User: The target is a bacterial phage gp6-like head-tail connector protein.

Target sequence: MLTLEQAREALRLDNTDNDDIITGLLAAIPDYIELCTGIPAEAQKTEPLADTAGKFILTLWYHAERVDADKIQRTIDSLLKTLQLKAERG

Starting minibinder: SNEKIEELAEEFVNYAPDEEKKEIKREIAEEAAEESDSVEEFQEKLLEKILDTDYAIDFLGHYAGVFGLSAEEILEILDEI

A model of the two together, with the target as the first chain:
């Protein structure tokens, strides 16, 4: 999944002041993806689409006021549905 | 080749949750395939047709899964919707 350094890059942060918050979000994201798709965290590690979905989830949860939340949420929903269908087929 | 294009088109179509959307996806995938001589061209044509539907965001997720788009690539496309 995402490293703390990768998370800072995705969020466009240039310091470590918010690392505790980000660490909490990064710990929660695999559980949320599993809840939505049934894919356990270990299986997510080898699925690039899970990393993509995770970046969108992180961005929404961290920067909600700075993004078009409705559009990002719909994108997350579409990505998670695709993940679910991909896992069921293969 | 045409075999790979057909494989990708079928994958895109099969991510549909219902028959109405599946038929719409089949139509645009078939049109994109007919207009294309390579996978790269098919990818570009299919995206154009997706963006012209009322379901662009929903189909974009399926498209991203088929072609392995990064989050940054998806964000760039979302700016057009």

Reply: All structures and binding outcomes here come from computation, and none from experiment.

User: What does I57L/L69Q do to the binder?

Reply: It is predicted to be damaging. Binder I57, in helix 4, originally rests against target R74, while loop residue L69 grazes target T52. The variant has no reliably modelled pose, and the loss cannot be pinned on either swap alone.

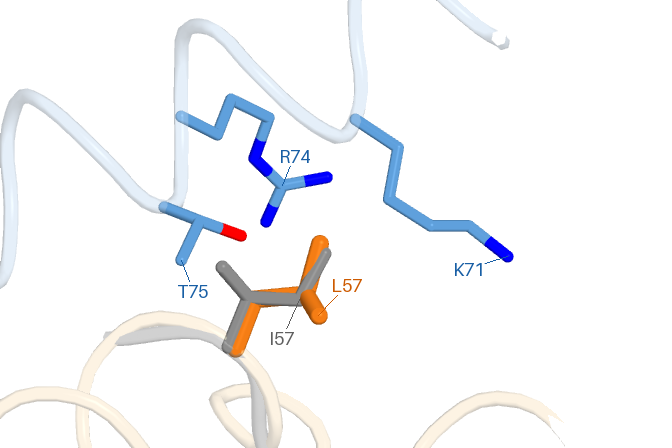
I57L overlaid on the earlier pose, with the old side chain gray, the new one orange, and target K71, R74 and T75 blue. Only one of the repeated predictions is pictured each time, with dashes for its possible hydrogen bonds; only those that persist from model to model count as bonds in the text.

User: And I74R?

Reply: Predicted binding is far weaker than for the starting design. Binder I74, in helix 5, lies against target F56, and with arginine no dependable pose emerges. A long, charged side chain probably fits poorly into this hydrophobic contact.

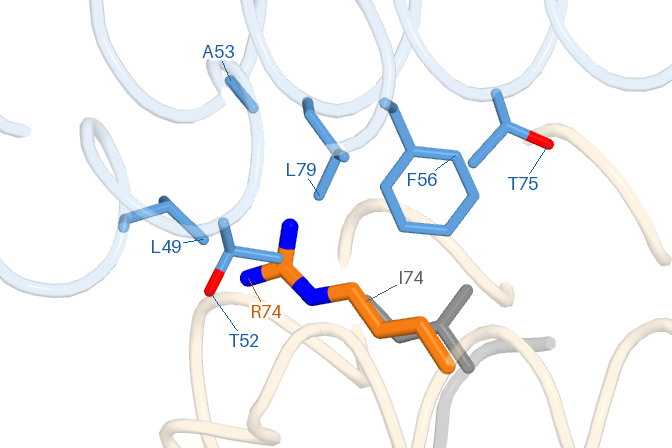
I74R overlaid on the earlier pose, near target T52, F56, T75 and L79.

User: What about S70H?

Reply: It comes out far behind the start in the prediction. The binder's loop serine only brushes target T52, and the variant cannot be placed with confidence. The ring may crowd the loop, but so light a contact does not explain the size of the loss.

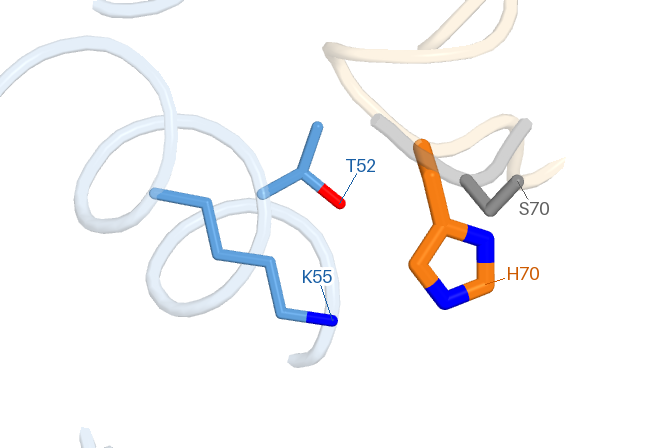
S70H overlaid on the earlier pose, beside target T52 and K55.

User: How does Y15L/L75M fare?

Reply: The pair is predicted to be advantageous and becomes the best design so far. In a binder loop, L15 keeps tyrosine's contacts with target T82 and L85 but drops K86. In helix 5, M75 still meets target F56 and also reaches I72. The backbone of binder G65 gains a hydrogen bond to target K86. Compact leucine and flexible methionine may settle better against these surfaces, though neither swap is tested alone.

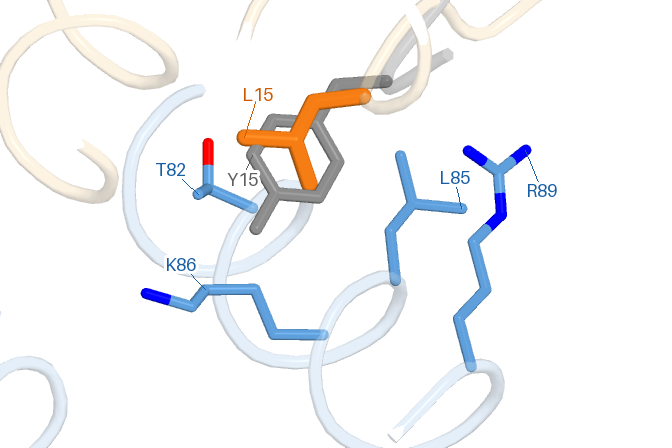
Y15L with target T82, L85, K86 and R89.

User: What happens on adding P17E?

Reply: Predicted binding is stronger, so the swap is kept. The binder's loop proline has no steady target contact, whereas glutamate leans on target K81. Opposite charges and a freer backbone could both help, although no salt bridge is modelled.

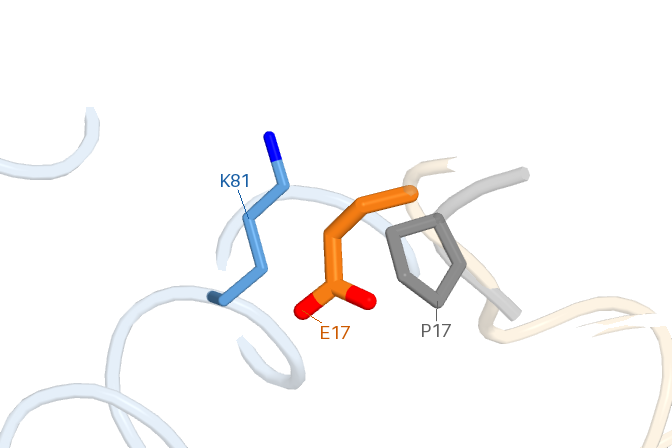
P17E with target K81.

User: And I74V?

Reply: In the prediction it falls behind the best design so far, so I74 stays. Valine still touches target F56 but, being one carbon smaller, probably fills the space less well. Elsewhere, binder L69 gains a backbone hydrogen bond to target T52, while binder E11 loses its salt bridge to target K86.

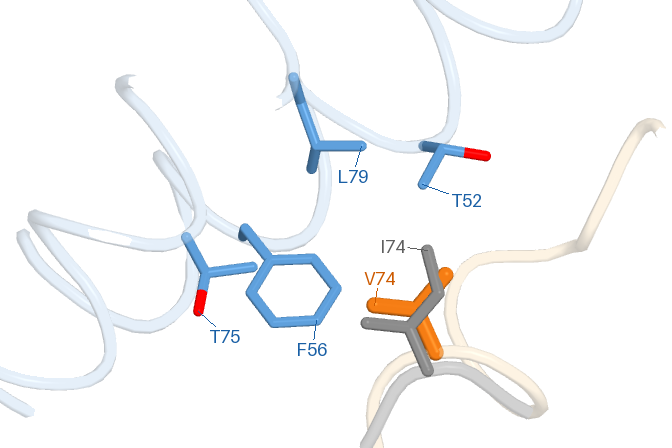
I74V with target T52, F56, T75 and L79.

User: What does E11Q do?

Reply: It is predicted to be damaging and is dropped. Binder E11, in helix 1, forms a salt bridge with target K86, while neutral glutamine finds no lasting partner. The backbone bond from binder G65 to that lysine also disappears, suggesting that the charge helps hold the lysine in place.

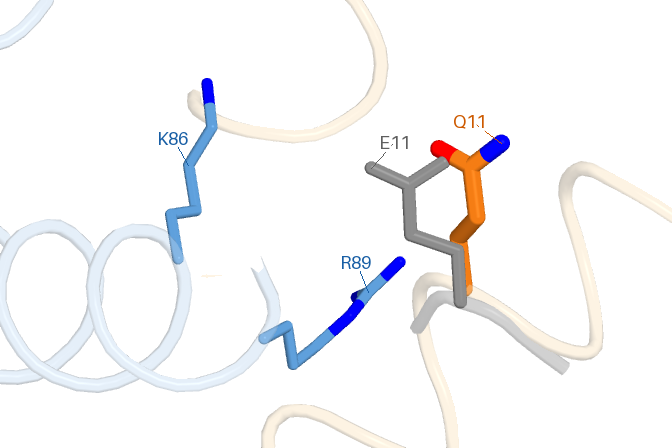
E11Q with target K86 and R89.

User: How about I81R?

Reply: Predicted binding is much weaker, so I81 remains. This last residue of the binder makes a backbone hydrogen bond to target K71, and the variant has no trustworthy pose. Arginine might be repelled by that lysine, but a backbone contact alone leaves the cause unclear.

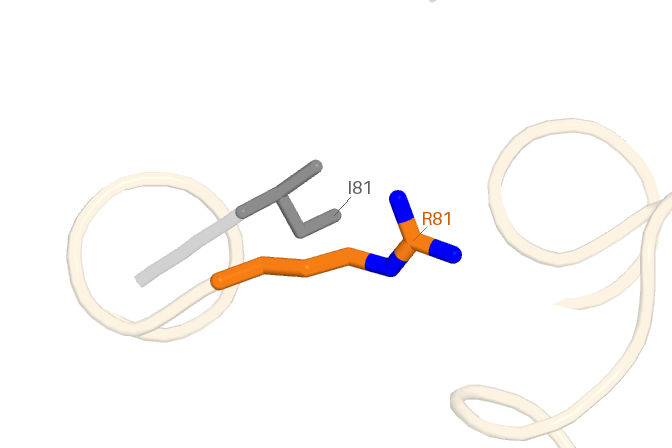
I81R, with no target residue near enough to be drawn.

User: And G61A?

Reply: It comes out ahead in the prediction and is carried forward. In binder helix 4, glycine makes backbone hydrogen bonds to target S78 and T82, while alanine instead nestles against S78 and L79. Its methyl group plausibly fills a small gap and steadies the helix.

Other contacts shift too. Binder D58 trades its backbone hydrogen bond to target S78 for a side-chain one, binder H62 goes from a backbone bond to packing against target T82, and binder L15 reaches target K86.

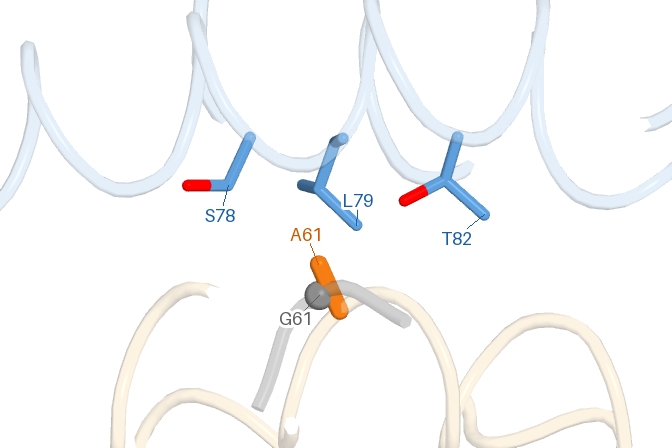
G61A with target S78, L79 and T82.

User: What comes of G65W?

Reply: It is predicted to be highly damaging and is not kept. Glycine in binder helix 4 bonds through its backbone to target K86. Tryptophan replaces that bond with contacts to target L49, T82 and K86, while binder L15 loses target L85. The bulky ring touches more of the target but probably disturbs the surrounding fit.

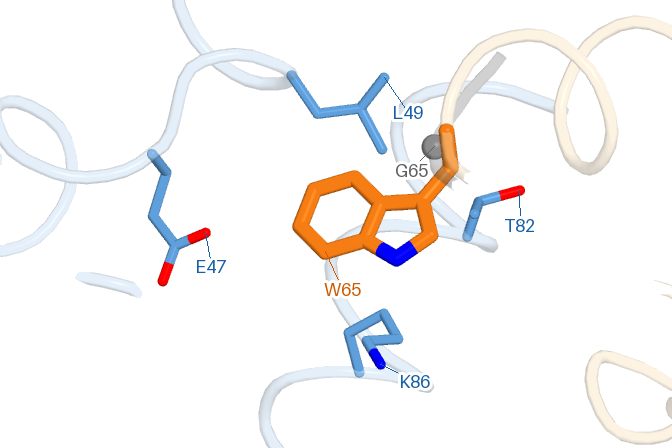
G65W with target E47, L49, T82 and K86.

User: What about I50A?

Reply: Predicted binding is stronger, making this the best design so far. Neither residue at this position in binder helix 3 has a steady target contact. Binder L15 picks up target T82, and binder A71 loses target T52. The binder's helices may settle differently, but the contacts offer no direct explanation.

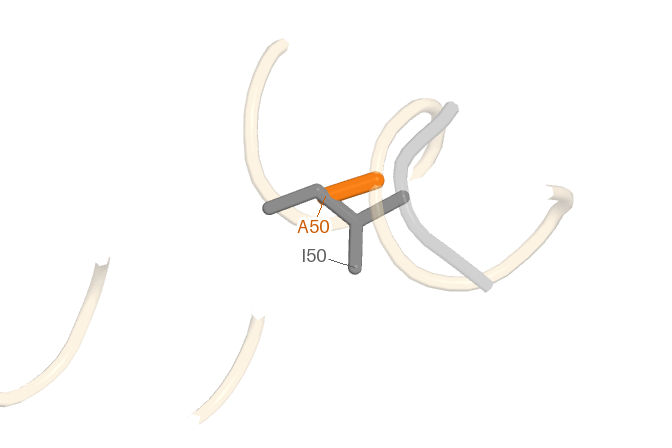
I50A, with no target residue close enough to show.

User: And L15N?

Reply: This variant comes out behind in the prediction, so leucine stays. Binder L15 lies against target T82, L85 and K86. Asparagine keeps only T82 of these and adds a hydrogen bond to target R89. Binder H62 also loses target T82, while binder A71 regains target T52. The new polar bond apparently cannot repay the lost nonpolar packing.

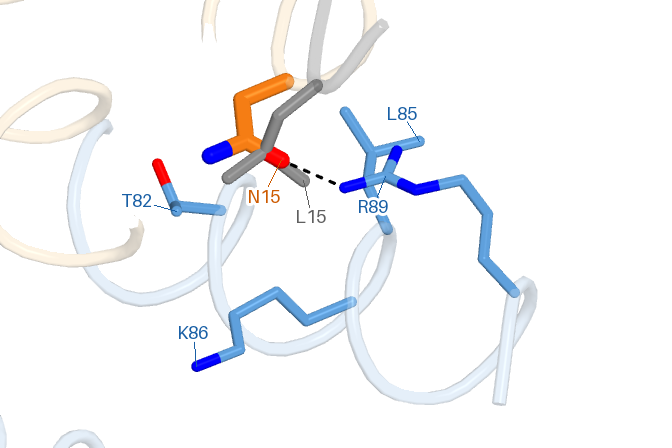
L15N with target T82, L85, K86 and R89.

User: How does L15H do?

Reply: Predicted binding is far weaker, and the swap is discarded. Histidine holds on to target T82 but gives up L85 and K86. Binder H62 loses target T82, and binder G65 loses its bond to target K86. A rigid, polar ring seems a poor match for a patch that suits leucine.

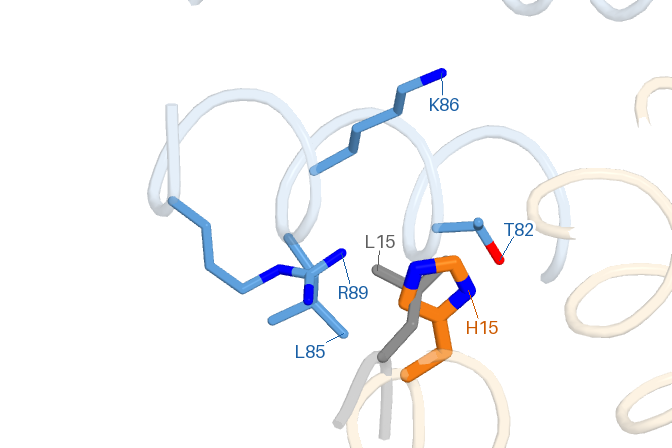
L15H with target T82, L85, K86 and R89.

User: What about G65D/L69Y?

Reply: The pair is predicted to be damaging and is set aside. Binder D65 touches target L49 and K86, with a salt bridge to K86 replacing glycine's backbone bond. Binder Y69, like leucine, only skims target T52. Binder A71 gains target T52, but binder L15 loses target L85 and K86. That lost packing may outweigh the salt bridge, though the swaps' effects cannot be separated.

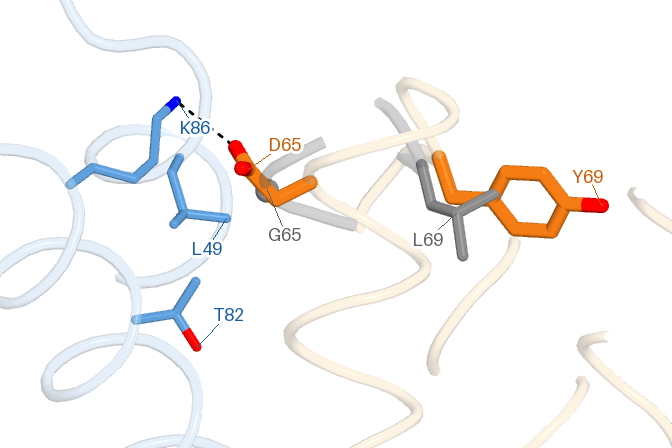
G65D/L69Y with target L49, T82 and K86.

User: And N14L?

Reply: It is predicted to be tolerated, leaving binding about the same, and the best design so far keeps N14. Both residues, in binder helix 1, hydrogen-bond to target R89 through the backbone, which probably explains why the side chain matters little.

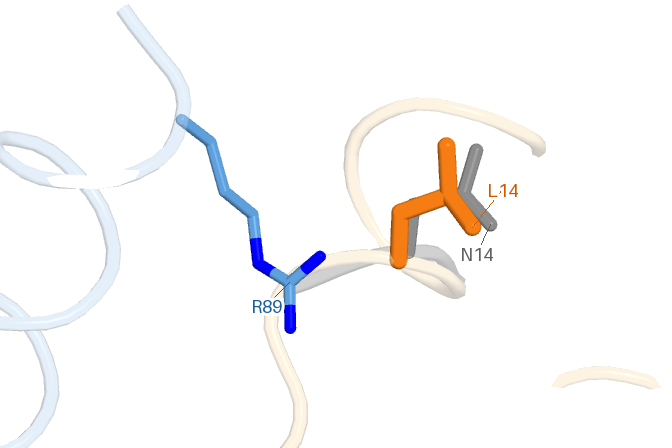
N14L with target R89.

User: What does G65R do?

Reply: It comes out far behind in the prediction, so glycine remains. Where binder G65 has its backbone bond to target K86, arginine yields no convincing pose. Repulsion from that lysine may contribute, but the tryptophan and aspartate variants also fall behind, which suggests little room for a side chain.

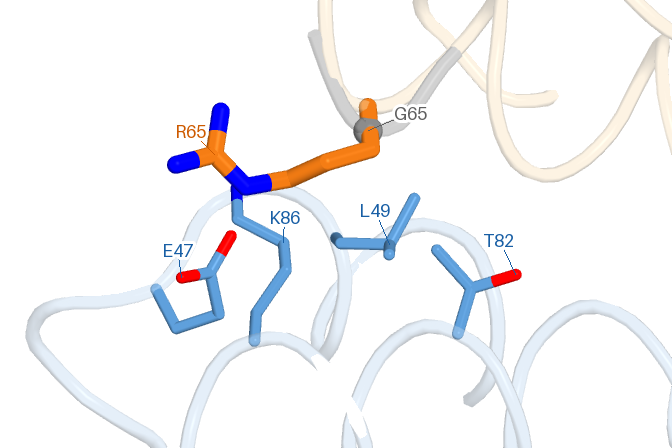
G65R overlaid on the earlier pose, near target E47, L49, T82 and K86.

User: Which design is best overall?

Reply: The one carrying Y15L/P17E/I50A/G61A/L75M. Its predicted binding is far stronger than the starting design's, and its interface is modelled with confidence.

Final sequence: SNEKIEELAEEFVNLAEDEEKKEIKREIAEEAAEESDSVEEFQEKLLEKALDTDYAIDFLAHYAGVFGLSAEEIMEILDEI

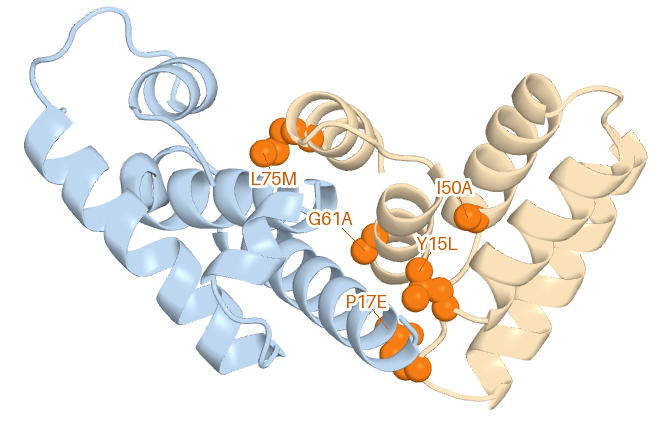
The whole final complex, with the target pale blue, the binder pale orange and the side chains that differ from the start as orange spheres.

User: What does this target want from a binder?

Reply: The predictions favor well-fitted nonpolar side chains on two patches. Binder A71, I74, M75 and L78 gather around target F56, with isoleucine preferred to valine or arginine at 74. Binder L15 covers target T82, L85 and K86, where leucine beats asparagine and histidine.

Between these patches, binder helix 4 does best with alanine at 61 against target S78 and L79, and glycine at 65 bonding to target K86. Binder I57, D58 and H62 add contacts along the same target helix. At the edge, the predictions favor glutamate at binder 17, near target K81, and at binder 11, although its salt bridge to target K86 is not among the final contacts. Away from the interface, alanine is favored at binder 50 for unclear reasons.

The predictions argue against arginine at binder 65, 74 or 81, histidine at 70, bulk at 65 and polar replacements for L15. A new hydrogen bond or salt bridge appears not to pay when it costs the binder its packing against target L85.